# Shaping a nanobody against Immunity protein 10

The target is Immunity protein 10 of a polymorphic toxin system from Pseudomonadota, possibly just one domain of it: MMTYDLYGVECLNLVSAKAQIEALAGILFEERDSTYHGGVYYLYGDNSSEHFVLKNNIDPYDGEPVEQEFSDYPVLLYVNATGRSLELMEILKRKAGFSLLRHEVF

The starting binder is a 122-residue nanobody: QVQLVESGGGSVQPGGSLRLSCVVSGYTFGIDRYGWFRQVPGKGLEWVSGIYRYTGNTYYADSVKGRFTISQDNAKNTVYLQMNSLKPEDTAMYYCAARAFDFGEGGYIWYWGKGTQVTVSS

Structure prediction before any mutation:
């Protein structure tokens, strides 16, 4: 059972959010720069397993939100293909000011 | 997985009009918005106009507001750009694009047409 969670981040810019997640979840992000993902973003893992994508909520092509429905959140964290969704929810929601916006189980 | 084919480009004198069309095929249910973009050789890609597929809301670059109108016909999977009061600086290759969610990438990606040339000169 694999879970795909989307978190909105408030009161933190992209670099600050990166540092908080690294400390809380015990991971290390790699910085990437891709027009595909809207310029600079942070990646942990890869598409074959659990992977986190941390990026600004601005589409670089048209300047509109990446997640239109959640336009009030300047930074987005995608927690993809995870088996530890509940653990991460407790950590992120309680200590880092992250809001769970979407929760999908596959 | 999404293909886009533009048409309607050509040459026109300043003050003239053209209507671009873009036929979209493939997996269209995942598309949430369309856009028109343009590129002058030696310059970067410039966003021109966009439309949200489900609401029909439109938005425009300042340089084209009042002159260009984007529209869609979802029954025909077609996007249009009506370009009026054309100026020499509107000369560019025009691209139709669609944005769709990709589960493999875990995010939205843009699919691009091959473009249609618009030339405005006297």
């Amino acid at each position: 059972m694999m879970t795909y969670d989307l978190y909105g981040v408030e009161c933190l810019n992209l670099v600050s959010a990166k540092a908080q997640i690294e400390a809380l979840a015990g991971i290390l992000f790699e910085e990437r720069d891709s027009t595909y993902h809207g310029g600079v973003y942070y990646l942990y893992g890869d598409n074959s397993s659990e992977h986190f994508v941390l990026k600004n909520n601005i589409d670089p092509y048209d300047g509109e939100p990446v997640e239109q429905e959640f336009s009030d959140y300047p930074v987005l964290l995608y927690v993809n293909a995870t088996g530890r969704s509940l653990e991460l929810m407790e950590i992120l929601k309680r200590k880092a000011g992250f809001s769970l916006l979407r929760h999908e189980v596959f | 997985q999404v293909q886009l084919v533009e048409s309607g480009g050509g040459s026109v004198q300043p003050g003239g009009s053209l209507r671009l069309s873009c036929v979209v095929s493939g997996y269209t249910f995942g598309i949430d918005r369309y856009g028109w973009f343009r590129q002058v050789p030696g310059k970067g890609l410039e966003w021109v106009s966009g439309i949200y597929r489900y609401t029909g809301n439109t938005y425009y670059a300042d340089s084209v507001k009042g002159r260009f109108t984007i529209s869609q016909d979802n029954a025909k999977n077609t996007v249009y750009l009506q370009m009026n009061s054309l100026k020499p600086e509107d000369t560019a290759m025009y691209y139709c694009a669609a944005r769709a969610f990709d589960f493999g990438e875990g995010g939205y990606i843009w699919y691009w047409g091959k473009g249609t040339q618009v030339t405005v000169s006297s």

The site combines an acidic loop, running from target D59 to Q68, with nearby strands and loops rich in aromatic residues. At the start, binder R33, Y52, Y59, R99 and W110 make polar contacts with the acidic loop, framework residues gather around target Y61, and CDR3 reaches across to target Y36, N47 and F106. Residues are numbered sequentially along each chain, not by an antibody scheme.

All structures here are modelled, so every effect on binding is a prediction rather than a measurement. Each design is built on the best so far, the incumbent, and compared with it.

## The first half of CDR3

Is F103M predicted to impair binding? No, binding is left about intact. Binder F103 rests against target F106, while methionine finds no lasting partner. That aromatic pairing seems to contribute little, and the starting design remains the incumbent.

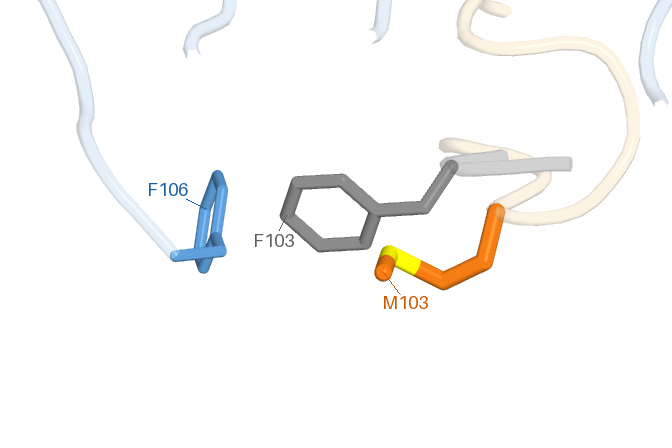
F103M near target F106, with the old side chain in gray, the new one in orange and target residues in blue. These views use one predicted model apiece and draw its polar contacts as dashes; some don't hold up in repeat predictions, and the text doesn't count them.

Assume R99L is introduced. Is binding predicted to drop? Yes, steeply. Binder R99 forms a salt bridge with target D59 and a hydrogen bond to the backbone of V66. Leucine can do neither, and the model no longer places the binder with confidence. A purely hydrocarbon side chain may be a poor match for this polar spot.

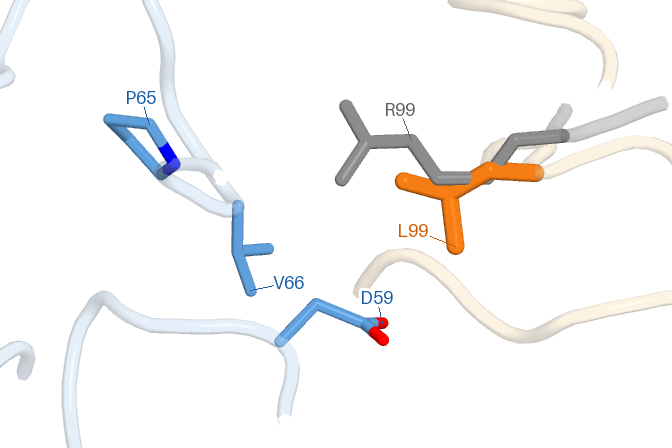
R99L beside target D59, P65 and V66.

Does R99H/F101W reduce predicted binding? No, it increases it, and this design becomes the incumbent. Histidine gives up arginine's polar contacts and lies against target V66. Binder F101 only grazes target R102, whereas the larger tryptophan packs against target Y78. Binder G106 also gains a backbone hydrogen bond to target N80, while R33 loses its salt bridge to target D59. New packing may outweigh the lost charge pairs, though neither change can claim the gain alone.

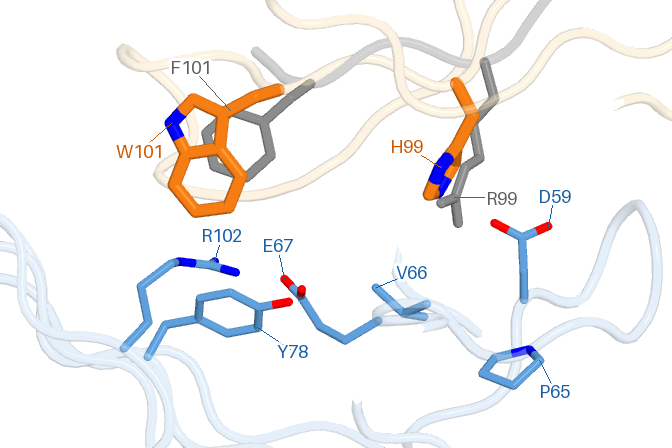
R99H/F101W with target D59, V66, Y78 and R102.

## Around the acidic loop and across CDR3

Would D32E/Y52I be expected to mature affinity? No, predicted affinity erodes. Binder position 32, in CDR1, only skims the target with either acid. In CDR2, isoleucine keeps Y52's packing against target Q68 but has no hydroxyl to bond with E64. That loss is a plausible cause, though the longer acid near an acidic loop could also matter.

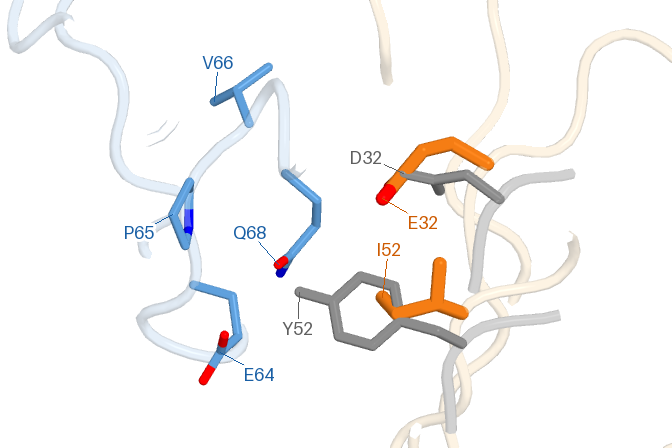
D32E/Y52I alongside target E64, V66 and Q68.

How does F103M/I109V come out? Predicted binding is essentially unchanged, so the incumbent stays. Methionine again gives up target F106, while valine packs against target Y36 as isoleucine does. Binder D102 gains a hydrogen bond to that tyrosine, and W101 moves from target Y78 to R102. These exchanges appear to roughly cancel.

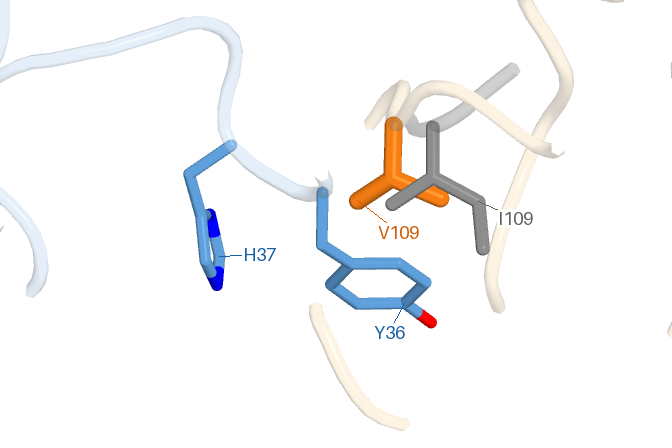
I109V next to target Y36 and H37.

Is H99Y/E105I a weaker or stronger partner in the model? Much weaker, with no dependable placement on the target. Tyrosine may be too bulky where histidine meets target V66. Isoleucine also replaces a charged side chain that hovers by the largely polar target residues H37, N47, H51 and N80. Either change could be responsible.

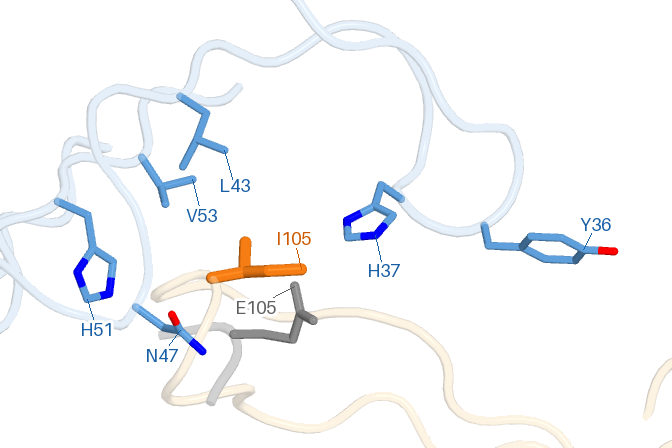
E105I among target H37, N47, H51 and V53.

Does H99R/G104F impair modelled binding? Yes, it does. Arginine recovers its salt bridge to target D59 and its bond to the V66 backbone, and F104 keeps glycine's backbone bond to target N47. But binder G106 loses its bond to target N80, and Y108 leaves target E67. Phenylalanine may distort a turn that suits glycine, although the return to arginine could share the cost.

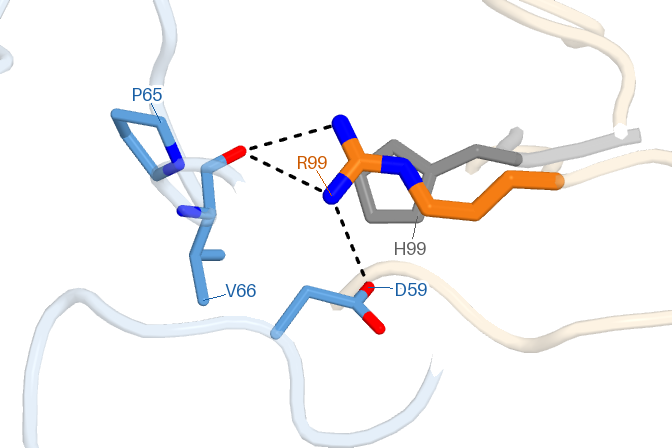
H99R facing target D59, P65 and V66.

Suppose Y108G is made. Is binding predicted to fall? Yes, sharply. The ring of binder Y108 lies across target V66 and E67, and without it the model cannot settle on a binding arrangement. Glycine both removes that surface and loosens the backbone, so Y108 probably supports CDR3 as well as touching the target.

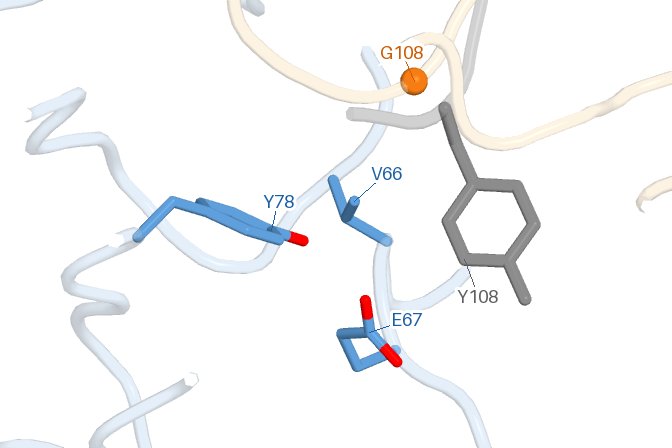
Y108G laid onto the earlier design's pose, with target V66, E67 and Y78.

Does D32P/Y59G reduce computed binding? Yes, greatly, and the binder's position becomes uncertain. Binder Y59 hydrogen-bonds to target D62 and packs against D62 and E64, which a glycine cannot reproduce. D32 hardly meets the target, but proline there could bend CDR1 right beside R33. The two effects cannot be separated.

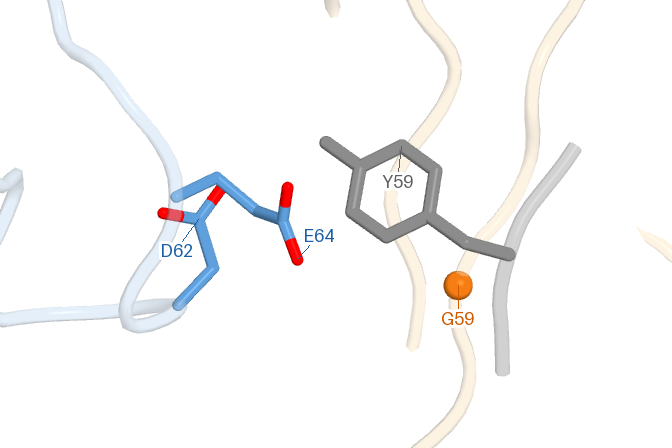
Y59G opposite target D62 and E64.

Would D32S/I109V count as affinity-maturing? Yes, predicted affinity rises, making this the new incumbent. Serine has no steady contact with the target, and valine stays against target Y36. Binder D102 bonds to that tyrosine and Y52 packs against target E64, but the same shifts appear in the neutral F103M/I109V design, so contacts do not explain the gain. Removing a negative charge near the acidic loop may help, though D32S is never tested alone.

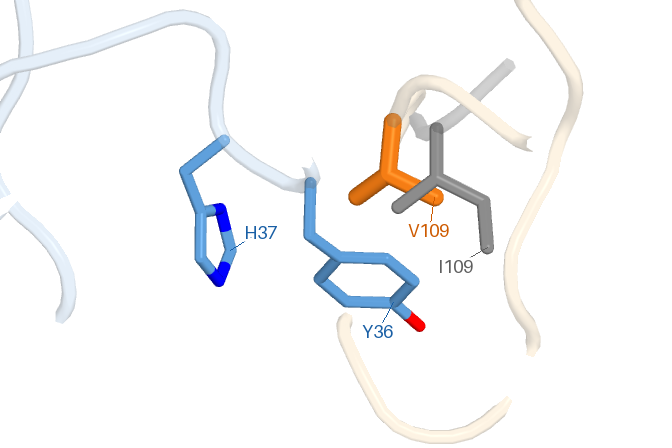
I109V beside target Y36 and H37.

## CDR3 along the target's strands and loops

What is the predicted outcome of F103R/Y108P? Impaired binding. Arginine reaches target F106, and proline trades tyrosine's contact with target E67 for V66 and Y78. Binder E105 gains hydrogen bonds, but W101 and G106 lose their hold on target R102. Proline's constrained backbone may reshape CDR3 at a net cost, though arginine's part is unknown.

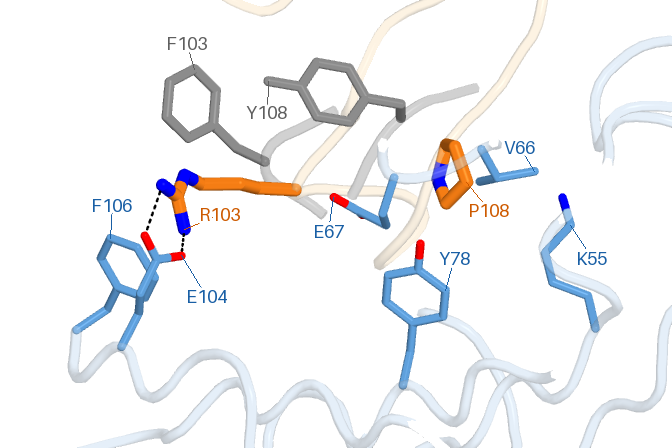
F103R/Y108P with target V66, E67, Y78 and F106.

Is G107R a weaker or stronger partner? Far weaker, the model suggests. Binder G107 sits loosely near target E67, Y78 and R102. Arginine packs against Y78, but the binder shifts, breaking the hydrogen bonds from its D102 to target Y36 and its G106 to target R102. A long, positive side chain may be hard to accommodate near target K55 and R102.

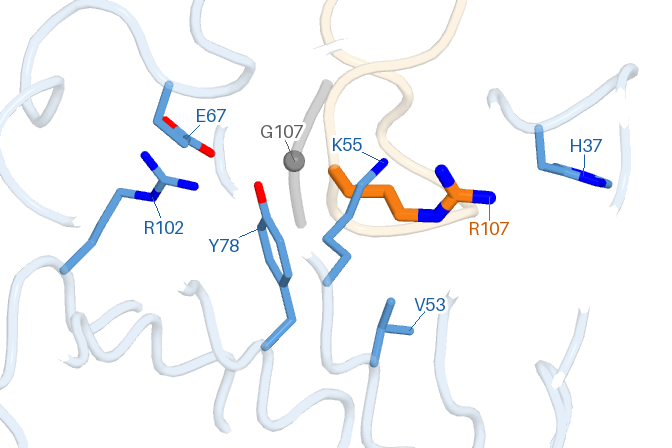
G107R among target K55, E67, Y78 and R102.

Is V109Y/W110K expected to impair binding? Yes, severely. Binder W110 hydrogen-bonds to target D59, packs against D59, Y61 and D62, and pairs its backbone with that of target Y36. Lysine keeps none of this, merely brushing target N47 as the binder moves. Y109 holds on to target Y36 and adds a bond to D62, which does not rescue the design. Losing the indole is the likelier culprit.

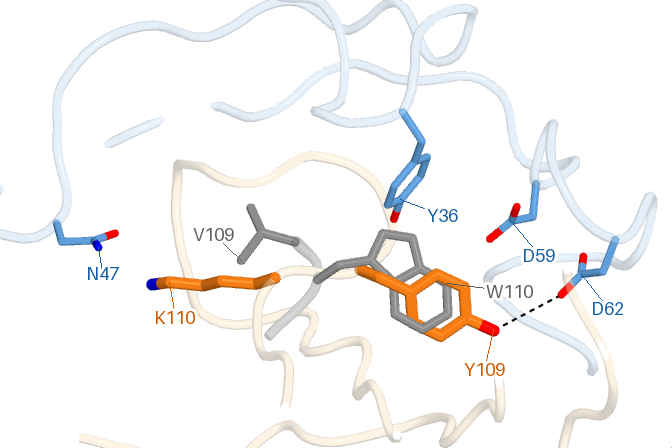
V109Y/W110K near target Y36, N47, D59 and D62, with the old binder laid onto the new pose.

Assume G104V/W110Q is introduced. Does predicted binding drop? Yes, by a wide margin. Glutamine preserves the backbone bond to target Y36 but loses tryptophan's side-chain contacts with D59, Y61 and D62. Valine adds packing against target N47, while binder Y59 and Y108 lose contacts with the acidic loop. Both designs that replace W110 fare badly, which points to its ring, although each carries a second change.

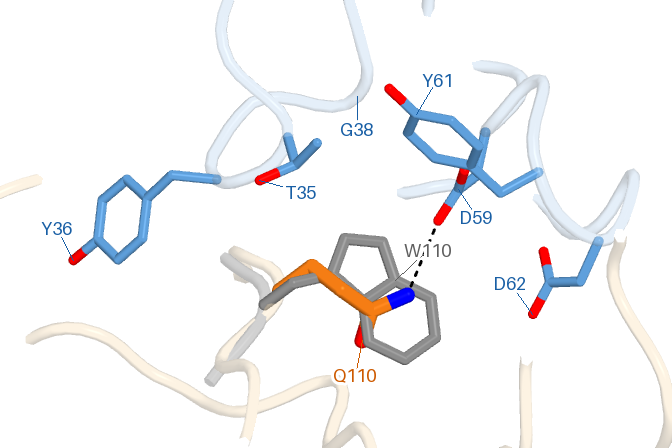
W110Q with target Y36, D59, Y61 and D62.

Does G107M reduce predicted binding? No, it increases it, and the design takes over as incumbent. Where glycine offers almost nothing, methionine packs against target H37, Y41, V53 and K55. Binder W101 returns to target Y78 and F103 to target F106, at the price of some hydrogen bonds. Given arginine's result here, length alone is not enough: this patch seems to suit a flexible, uncharged side chain.

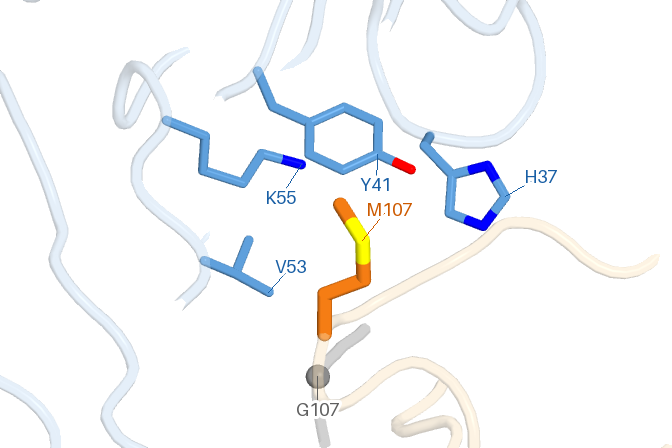
G107M against target H37, Y41, V53 and K55, with the old binder laid onto the new pose.

Would W101F/M107G be predicted to mature affinity? No, it erodes it. Both positions revert to their starting residues. Phenylalanine loses target Y78 and only grazes R102, while glycine vacates the patch around target Y41 and V53. The loss agrees with methionine's benefit but does not tell us how much tryptophan contributes.

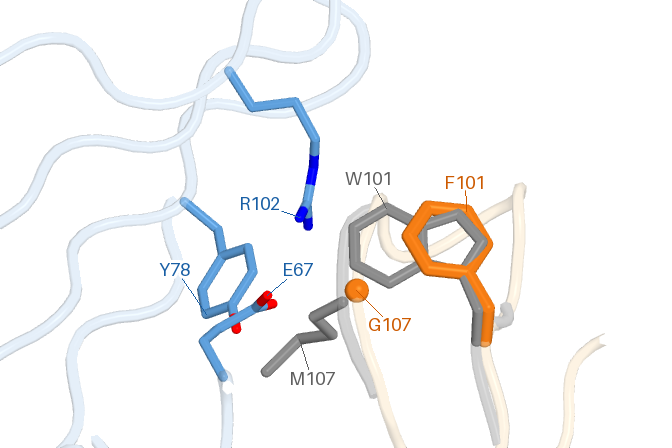
W101F/M107G near target E67, Y78 and R102, with the old binder laid onto the new pose.

## CDR2 and the acidic loop

How does Y52S/G104T fare? Modelled binding is about unchanged, and the incumbent stays. Serine keeps a hydrogen bond to target Q68 but loses tyrosine's packing there and its bond to E64. Binder Y59 also lets go of target D62. Threonine's new packing against target N47, and binder R33's against Q68, may compensate.

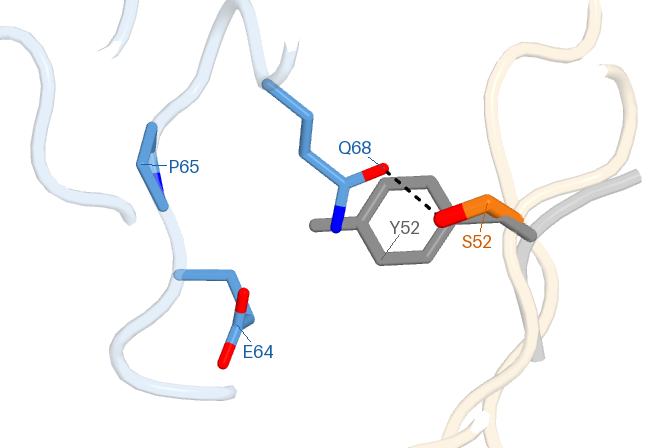
Y52S beside target E64, P65 and Q68.

Is Y52R a weaker or stronger partner? Much weaker, according to the prediction. Arginine forms a salt bridge with target D62 and hydrogen-bonds to Q68 and the backbones of E64 and P65. Meanwhile, binder Y59 loses its bond to D62, H99 leaves target V66, and L45 leaves target Y61. Arginine may disturb its neighbors' fit, but the contacts do not fully explain so large a loss.

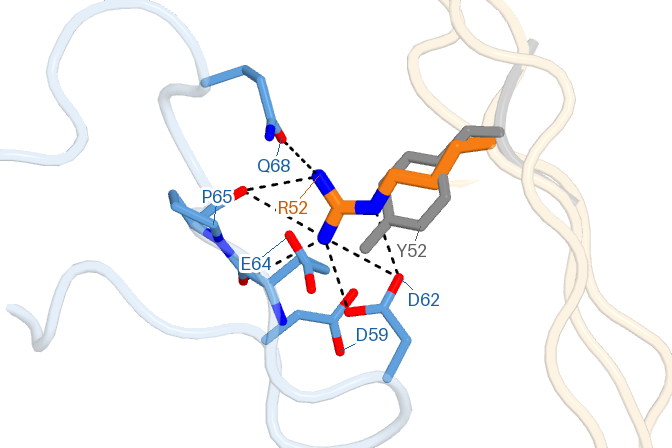
Y52R along target D62, E64, P65 and Q68, with the old binder laid onto the new pose.

Does Y52H/M107L impair predicted binding? Yes, heavily. Histidine packs against target Q68 but makes neither of tyrosine's hydrogen bonds. Leucine keeps only V53 from methionine's patch on the target, perhaps because a shorter, branched chain cannot reach as far. Both changes thin the interface, and neither can be singled out.

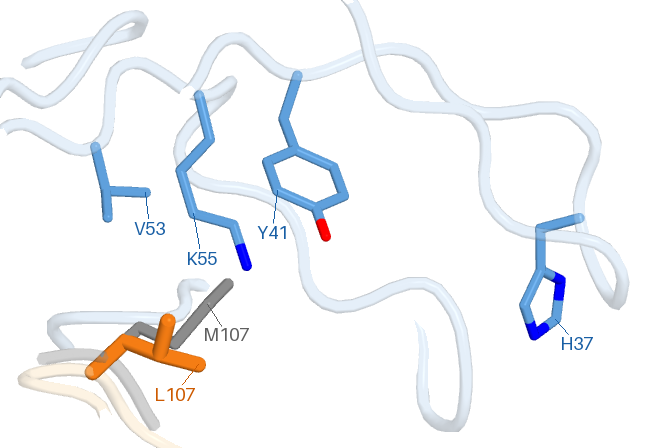
M107L with target H37, Y41, V53 and K55.

## What the target asks of a binder

The best design carries D32S/R99H/F101W/G107M/I109V. It is predicted to bind far better than the start, with a confidently modelled interface: QVQLVESGGGSVQPGGSLRLSCVVSGYTFGISRYGWFRQVPGKGLEWVSGIYRYTGNTYYADSVKGRFTISQDNAKNTVYLQMNSLKPEDTAMYYCAAHAWDFGEGMYVWYWGKGTQVTVSS

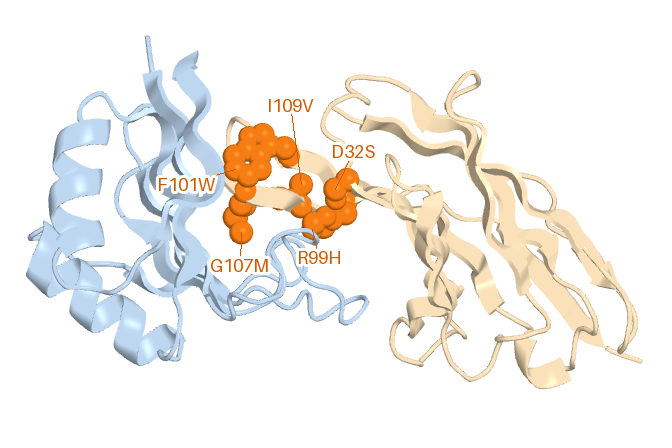
The final complex, with the target in pale blue, the binder in pale orange and side chains that differ from the start as orange spheres.

Along the acidic loop, the predictions favor aromatic side chains that combine packing with hydrogen bonding: binder W110 at target D59, Y61 and D62, Y59 at D62 and E64, and Y52 at E64 and Q68. Serine at 52 is tolerated alongside G104T. Binder Y108 and H99 cover target V66, and R33 pairs with D62. Framework F37, L45 and W112 surround target Y61, though their importance goes untested.

Toward the strands, the predictions favor a long, flexible, uncharged methionine at binder position 107, the only gain traced to a single change. Tryptophan at 101, against target Y78, arrives together with H99, as serine at 32 does with the compact V109. Position 103 appears more forgiving.

The predictions argue against leucine at 99, glycine at 108, arginine at 52 or 107 and, less directly, replacing W110. Extra charge pairs are no guarantee, even against an acidic loop: the salt bridge from binder R33 to target D59 keeps returning in designs predicted to be weaker. What the models favor is close packing that leaves the neighboring contacts in place.